Design review of a nanobody against a putative bacterial transcriptional repressor

Target, a putative transcriptional repressor or possibly one domain of it: MKYRNIRSIREDNDITQQQMAKLLNVSQNTYSQYETGKIEWTATALIKIADYFDVSVDYLLDRKKNKN

Starting nanobody: EVQLVESGGGVVQPGGSLRLSCAASGFSFFGLPAYWYRQAAGIERELIASINYLGRTKYVDSVKGRFTISRDNSENTMYLQMNSLRAEDTGLYYCAKLNPDNIVPRGERTDDSLVWGQGTLVTVSS

Folding the sequences together gives this model.
Amino acid sequence: MKYRNIRSIREDNDITQQQMAKLLNVSQNTYSQYETGKIEWTATALIKIADYFDVSVDYLLDRKKNKN
Amino acid sequence: EVQLVESGGGVVQPGGSLRLSCAASGFSFFGLPAYWYRQAAGIERELIASINYLGRTKYVDSVKGRFTISRDNSENTMYLQMNSLRAEDTGLYYCAKLNPDNIVPRGERTDDSLVWGQGTLVTVSS
């Protein structure tokens, strides 16, 4: 499963997959597999991303369109 | 080269208003969370307001309803509108934004996790 908001929030901030991999303490290849949907995101990874960007996990998973 | 520059500080009477500006260069303001902090003499910096990628704002209780954080994409600038100022609002006001060159989880952040401005002094005196 691909999630548009995760890729978009990373790209809009000019953040590389390698930098996101560092945030999650995984290899860049593993991060790429998350983003392309080859493996499913873990809850821990989603929480770290949500906390870093100060957004909800629901937003990251394309479930919440409320921008507030 | 990444820089933040605050302006708009000054001396104002209680009940007055000031608008602080934070201009960014070398990176965009509008993706990573950005913050206003303040520091009274002899006290650690206090986070008072934040704005995220989606424009969601958060405030500490002591400023809620009086201060408004906003940003202007075309000017690459963040603002803090401060109304109904009180003597206890006196201090140095800093803007800050997450440093993409030092990406760490939120629970592991230090001052090096942020890009800081130089500060602008706000004095509220009767």
């Amino acid at each position: 499963m691909k999630y548009r908001n995760i890729r978009s929030i990373r790209e809009d901030n000019d953040i590389t997959q390698q930098q996101m991999a560092k945030l999650l303490n995984v290899s860049q290849n593993t991060y790429s597999q998350y983003e392309t949907g080859k493996i499913e995101w873990t809850a821990t990874a989603l929480i770290k991303i949500a906390d870093y960007f100060d957004v909800s996990v629901d937003y990251l998973l394309d479930r919440k369109k409320n921008k507030n | 080269e990444v820089q933040l520059v605050e302006s708009g500080g000054g001396v104002v009477q209680p009940g007055g208003s000031l608008r602080l500006s934070c201009a960014a260069s070398g990176f965009s303001f509008f993706g990573l969370p950005a913050y206003w902090y303040r520091q009274a003499a002899g006290i650690e910096r206090e986070l008072i307001a934040s704005i995220n990628y989606l424009g969601r704002t958060k405030y500490v209780d002591s400023v809620k309803g009086r201060f408004t954080i906003s940003r202007d994409n075309s000017e690459n600038t963040m603002y803090l509108q401060m109304n109904s100022l009180r003597a206890e609002d006196t201090g140095l006001y800093y803007c800050a934004k997450l440093n993409p060159d030092n990406i760490v989880p939120r629970g592991e952040r230090t001052d090096d996790s942020l890009v800081w401005g130089q500060g602008t002094l706000v004095t509220v005196s009767s």

The site is largely helical. The binder's CDR1 lies against target Asn13 and Tyr52 to Asp54. CDR2 meets target Ile9, Asp12, Asp54, Val55 and Tyr59, while CDR3 covers target Gln19, Leu23, Asp51 and Tyr52. Numbering is sequential along each chain and follows no antibody scheme.

All structures are computed, and each change in binding is a prediction, not a measurement. Replacements are always in the binder, and each mutant is compared with its parent, the best design so far.

1. Tryptophan goes in place of Asn52, a CDR2 residue that rests on target Asp54 and hydrogen-bonds to its backbone. This is predicted to render the binder less potent, and the parent stays. The mutant has no reliable pose, but an indole may be too bulky for a spot where a small amide reaches the main chain.

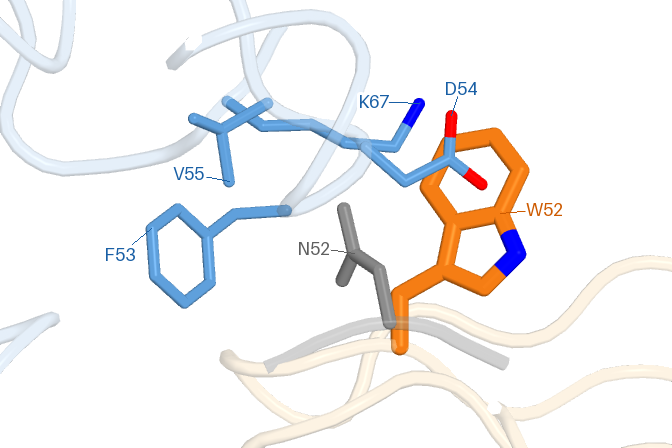
Tryptophan (orange) in place of Asn52 (gray), with target Phe53, Asp54, Val55 and Lys67 (blue). Throughout, dashed lines are the polar contacts of just the one model drawn; the discussion ignores those that don't recur across predictions.

2. This mutant has arginine in place of both Pro33 in CDR1 and Asn52, and tyrosine in place of Asn99 in CDR3. Pro33 lies against target Phe53 and Asp54, Asn52 bonds to the latter's backbone, and Asn99 grazes target Tyr52. Predicted binding is greatly diminished, and the mutant is dropped. Its contacts are uncertain, though two long arginines could crowd the same stretch of target.

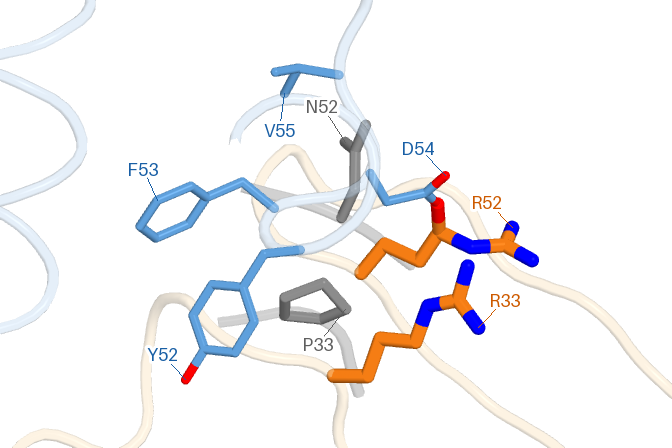
Arginines in place of Asn52 and Pro33, with target Tyr52, Phe53, Asp54 and Val55.

3. Consider asparagine in place of Arg56, a CDR2 residue that only brushes target Lys67. The replacement tends to leave computed binding alone and is not kept. Asparagine hydrogen-bonds to the backbone of target Asn68, but a bond to the presumably mobile end of the chain may be worth little.

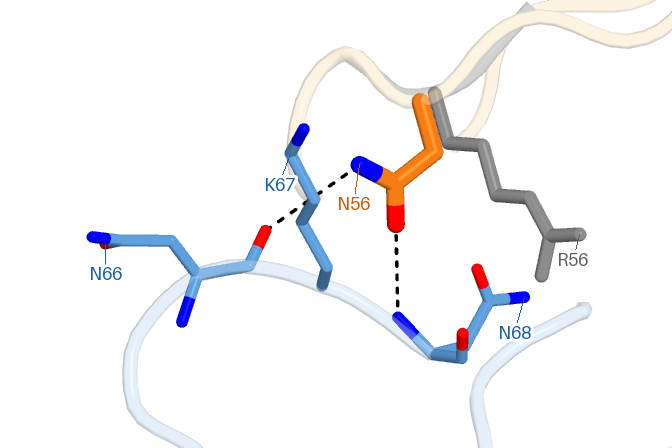
Asparagine in place of Arg56, with target Asn66, Lys67 and Asn68.

4. Aspartate goes in place of Gly31, glycine in place of Ser50 and aspartate in place of Pro100, one in each CDR. Gly31 skims target Asn13, Ser50 skims target Asp54, and the Pro100 backbone hydrogen-bonds to target Gln19. As for the prediction, the binder ends up binding far worse, so the parent stands. No dependable pose emerges. Losing a proline and adding a glycine may loosen the loops, and an already acidic site may repel the new carboxylates.

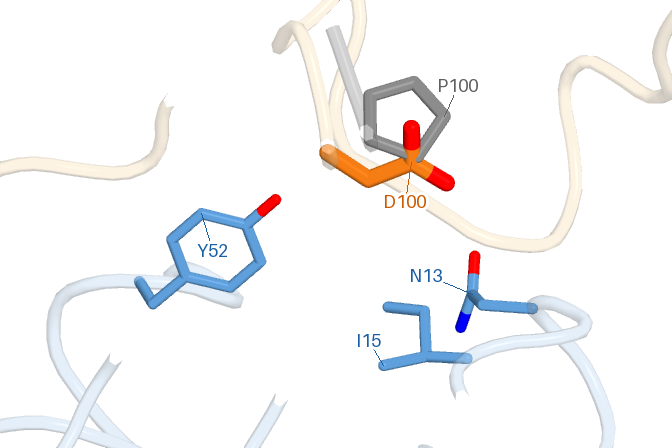
Aspartate in place of Pro100, laid onto the parent's pose, with target Asn13, Ile15 and Tyr52.

5. Asparagine goes in place of Pro33, which sits against target Phe53 and Asp54. The prediction is that this probably leaves the binder binding more tightly, and the mutant becomes the parent. Asn33 still touches target Phe53 and now hydrogen-bonds to its backbone, a likely benefit since proline has no hydrogen to donate. The backbone bond to target Asn13 passes from binder Leu32 to Gly31, and Leu32 leaves target Phe53. Binder Pro100 settles against target Ile15 and Gln19.

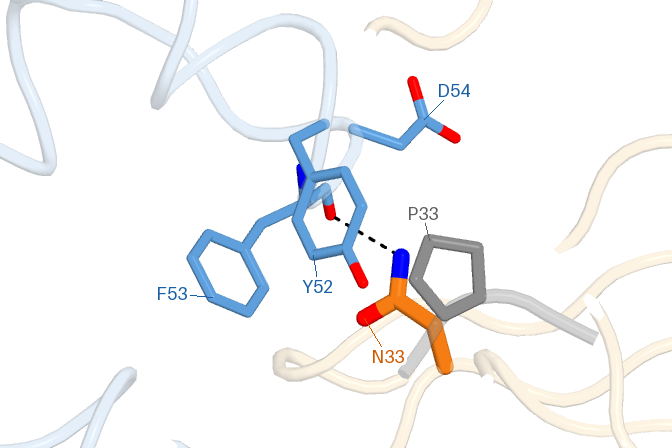
Asparagine in place of Pro33, with target Tyr52, Phe53 and Asp54.

6. Isoleucine goes in place of Tyr53 in CDR2, which lies against target Ile9, Asp12 and Tyr59 and hydrogen-bonds to that aspartate. This renders the modelled binder less potent and is set aside. Isoleucine touches target Ile9 and Val55 but gives up the other contacts, and binder Pro100 no longer rests on target Gln19. The patch seems to suit a long ring with a polar tip.

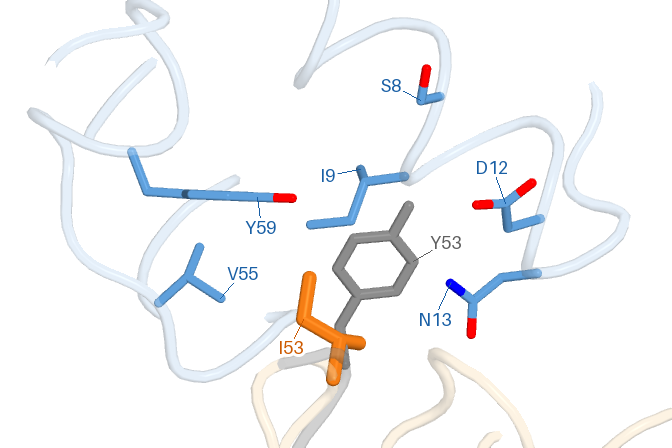
Isoleucine in place of Tyr53, with target Ile9, Asp12, Val55 and Tyr59.

7. This mutant carries aspartate in place of Asn52, phenylalanine in place of Tyr53 and leucine in place of Ile103. The first two old residues hydrogen-bond to target Asp54 and Asp12 respectively, while Ile103 in CDR3 nestles among target Gln19, Met20, Lys22, Leu23 and Tyr52. Computed binding is sharply diminished, and the parent remains. No trustworthy pose shows why. Although sizes hardly change, the set puts a negative charge beside target Asp54, removes a hydroxyl and moves a branch point, any of which could matter.

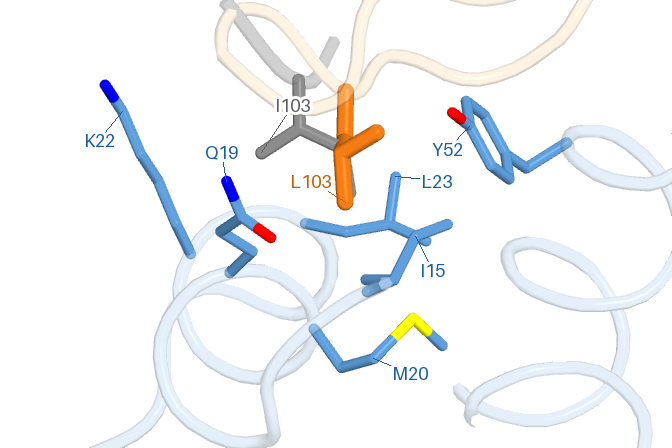
Leucine in place of Ile103, with target Gln19, Met20, Lys22, Leu23 and Tyr52.

8. Consider histidine in place of Tyr53, phenylalanine in place of Ile103 and methionine in place of Val104. Tyr53 bonds to target Asp12, and Ile103 lies against target Leu23 and Tyr52, which Val104 only grazes. The combination worsens predicted binding greatly and is discarded. The mutant cannot be placed with confidence, but histidine may fall short of the aspartate, and phenylalanine may overfill the isoleucine's space.

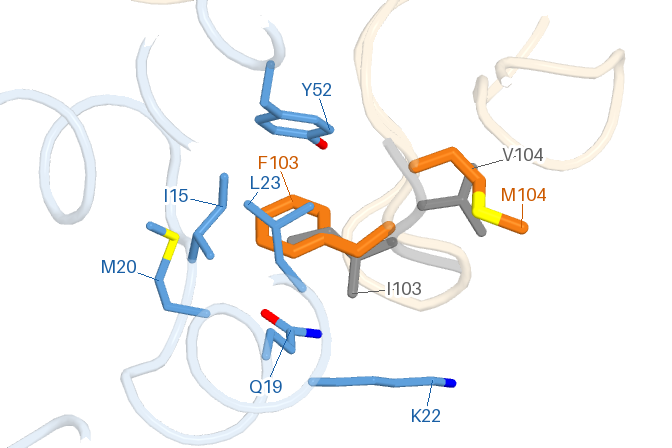
Phenylalanine in place of Ile103 and methionine in place of Val104, with target Gln19, Lys22, Leu23 and Tyr52.

9. As for arginine in place of Gly31, whose backbone hydrogen-bonds to target Asn13, the binder is predicted to end up binding better. This mutant becomes the parent. Arg31 only lightly touches target Asp12 and Asn13, the backbone bond is gone, and binder Pro100 loses its packing against target Gln19. These contacts do not explain the gain, although attraction to the acidic surface is plausible.

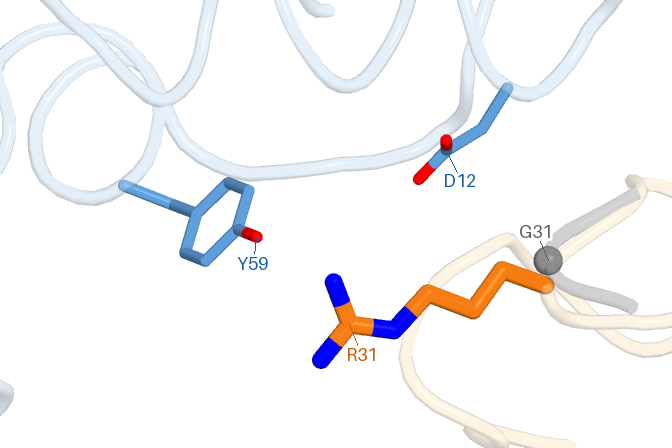
Arginine in place of Gly31, with target Asp12 and Tyr59.

10. Phenylalanine goes in place of Tyr53, valine in place of Leu54 and tryptophan in place of Leu98. In CDR2, Tyr53 bonds to target Asp12 and Leu54 covers target Val55 and Tyr59; in CDR3, Leu98 leans on target Tyr52. Probably, this leaves the modelled binder binding far less tightly, and it is not kept. With no credible pose, the missing hydroxyl, shorter valine and bulky indole all remain possible causes.

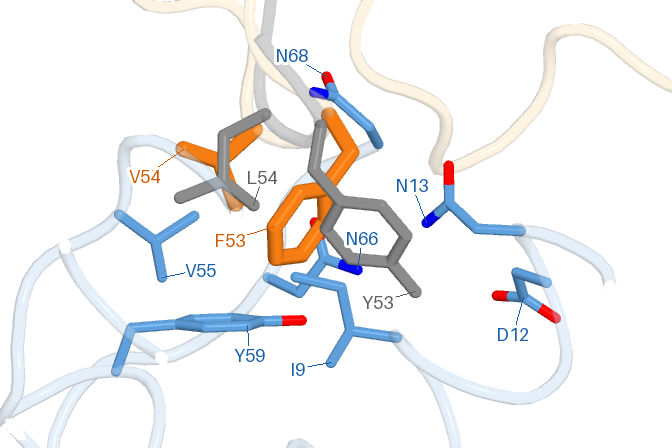
Phenylalanine in place of Tyr53 and valine in place of Leu54, with target Ile9, Asp12, Val55 and Tyr59.

11. Asparagine again goes in place of Arg56, which has no lasting target contact in this parent. It renders the binder neither more nor less potent in the prediction, and arginine stays. Asparagine finds no steady partner either, suggesting that the position contributes little here.

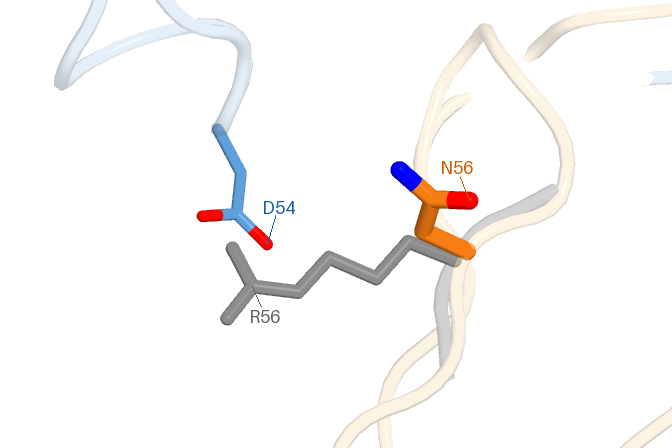
Asparagine in place of Arg56, with target Asp54.

12. This mutant has valine in place of Leu98, which rests against target Tyr52. Expected binding is diminished, so leucine is retained. Valine touches the same ring, and the contacts alone do not account for the loss. Being one carbon shorter, it may fit less snugly.

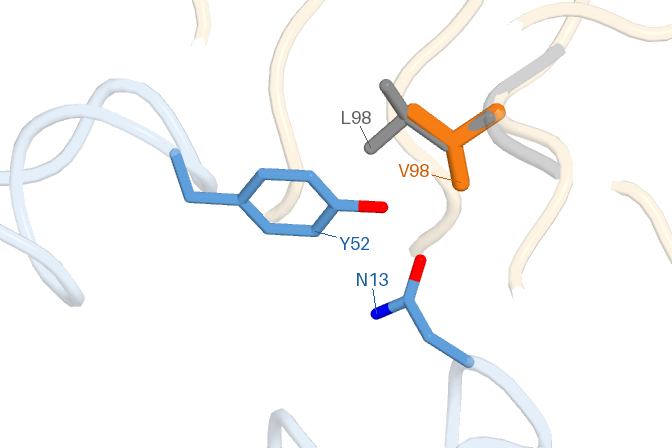
Valine in place of Leu98, with target Asn13 and Tyr52.

13. Consider phenylalanine in place of Leu54, tyrosine in place of Ile103 and isoleucine in place of Val104. Leu54 meets target Val55 and Tyr59, and Ile103 fits between target Tyr52 and the helix bearing Leu23, with Val104 at the fringe. The set worsens computed binding by a wide margin and is dropped. The pose is unresolved, but all three side chains grow, so crowding is a reasonable guess.

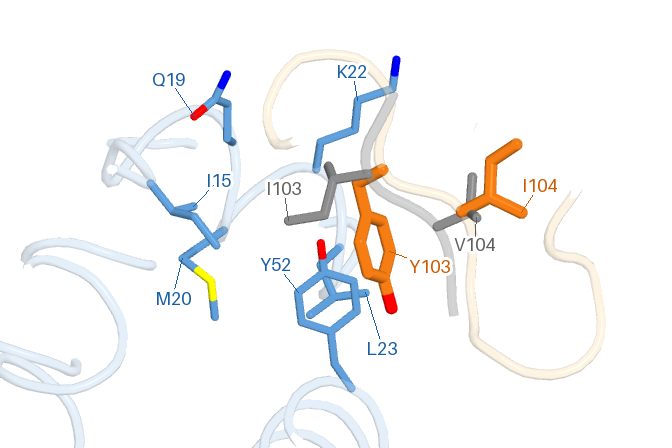
Tyrosine in place of Ile103 and isoleucine in place of Val104, laid onto the parent's pose, with target Gln19, Lys22, Leu23 and Tyr52.

14. Leucine goes in place of Phe29 and threonine in place of Leu32 in CDR1, with phenylalanine in place of Arg109 in CDR3. Phe29 has no stable contact, Leu32 lies on target Asn13, and Arg109 hydrogen-bonds to the backbone of target Tyr52. As for this set, the modelled binder ends up binding better, and all three replacements pass into the parent. Leu29 stays off the target, Thr32 brushes target Asp12 and Asn13, and Phe109 presses against target Tyr52. Binder Lys58 and Leu98 gain packing against target Asp54 and Phe53 respectively, while binder Ile103 leaves target Met20 and binder Arg106 loses a salt bridge to target Asp54. Fuller cover of the target's aromatic pair may be the reason, but no single replacement can be credited.

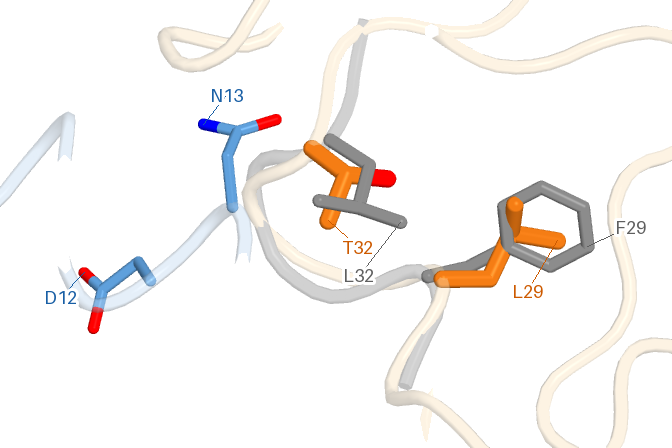
Threonine in place of Leu32 and leucine in place of Phe29, with target Asp12 and Asn13.

15. Leucine goes in place of Asn52, valine in place of Tyr53 and glutamate in place of Leu98. The first two old residues hydrogen-bond to target Asp54 and Asp12, and the third covers target Tyr52 and Phe53. This is expected to leave the binder binding much less tightly, and the parent stays. The pose shifts: Leu52 touches target Asp54 without a bond, Val53 meets target Asn13 and Phe53, and Glu98 hydrogen-bonds to target Tyr52. Binder Arg31 switches its salt bridge from target Asp12 to Asp14, and binder Asn33 lets go of target Phe53. The new contacts apparently cannot repay the lost hydrogen bonds.

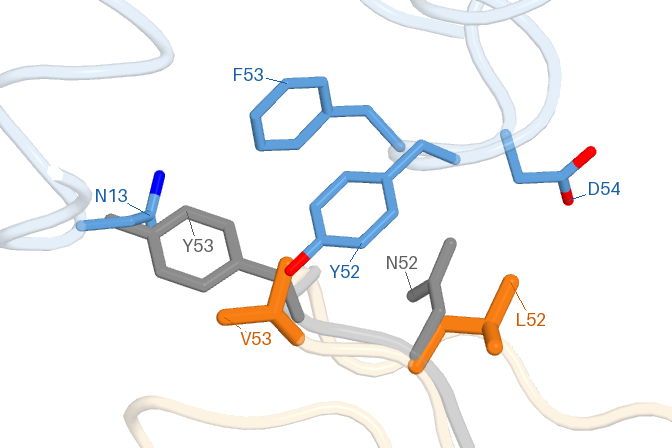
Valine in place of Tyr53 and leucine in place of Asn52, the parent laid onto the new pose, with target Asn13, Tyr52, Phe53 and Asp54.

16. Arginine alone goes in place of Asn52, which touches target Asp54 and bonds to its backbone. This is predicted to render the binder far less potent and is not adopted. Arginine keeps both contacts and adds a salt bridge to that aspartate, and binder Arg31 gains packing against target Asp12. However, binder Asn33 and Leu54 lose their packing against target Phe53 and Val55 respectively. As with tryptophan, size may be the trouble, disturbing the neighbours despite a complementary charge.

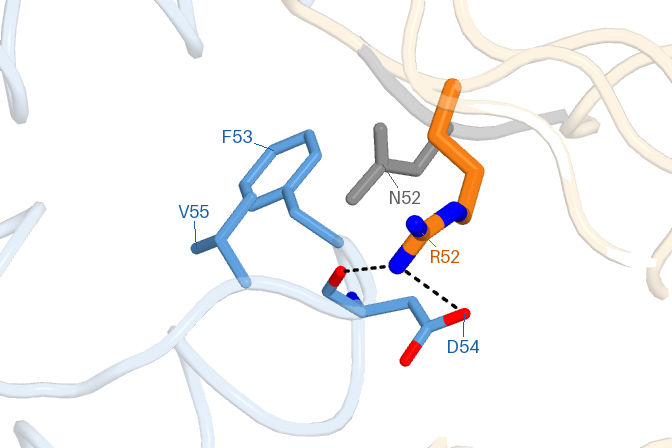
Arginine in place of Asn52, with target Phe53, Asp54 and Val55.

The best design is mutant 14, which carries Leu29, Arg31, Thr32, Asn33 and Phe109. It is predicted to bind far better than the start, through a confidently modelled interface.

Its sequence: EVQLVESGGGVVQPGGSLRLSCAASGFSLFRTNAYWYRQAAGIERELIASINYLGRTKYVDSVKGRFTISRDNSENTMYLQMNSLRAEDTGLYYCAKLNPDNIVPRGEFTDDSLVWGQGTLVTVSS

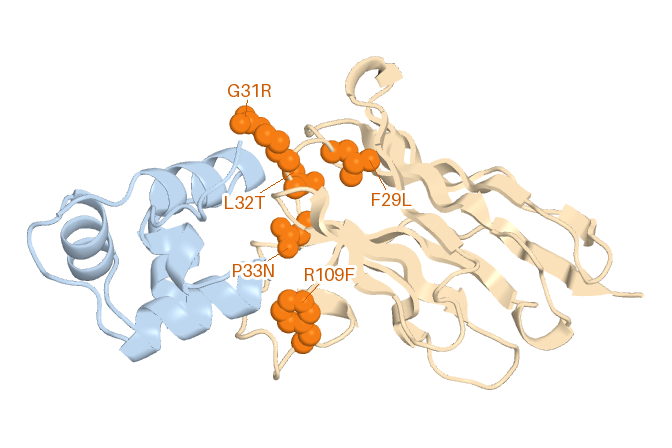
The whole final complex, with the target pale blue, the binder pale orange and side chains that differ from the start as orange spheres.

The predictions favor compact, neutral amides at binder positions 33 and 52, where they bond to the backbone of target Phe53 and Asp54. They favor tyrosine at binder position 53, which both covers target Ile9 and Tyr59 and bonds to target Asp12, and arginine at binder position 31, which forms a salt bridge with that aspartate in the best design. Binder Lys58 and Arg56 pair with target Asp54 there, although Arg56 appears dispensable in earlier parents.

Around target Tyr52, the favored surface is nonpolar: binder Leu98, Ile103 and Phe109. Binder Leu54 similarly covers target Val55 and Tyr59. Of these four, only Leu98 is tested alone, so the case for the others rests on combined replacements. The predictions argue against bulky residues at binder position 52, even positively charged ones, and against smaller aliphatic residues at 53 and 98. Less certainly, they also disfavor aromatic rings at 103 and added negative charge facing this acidic site.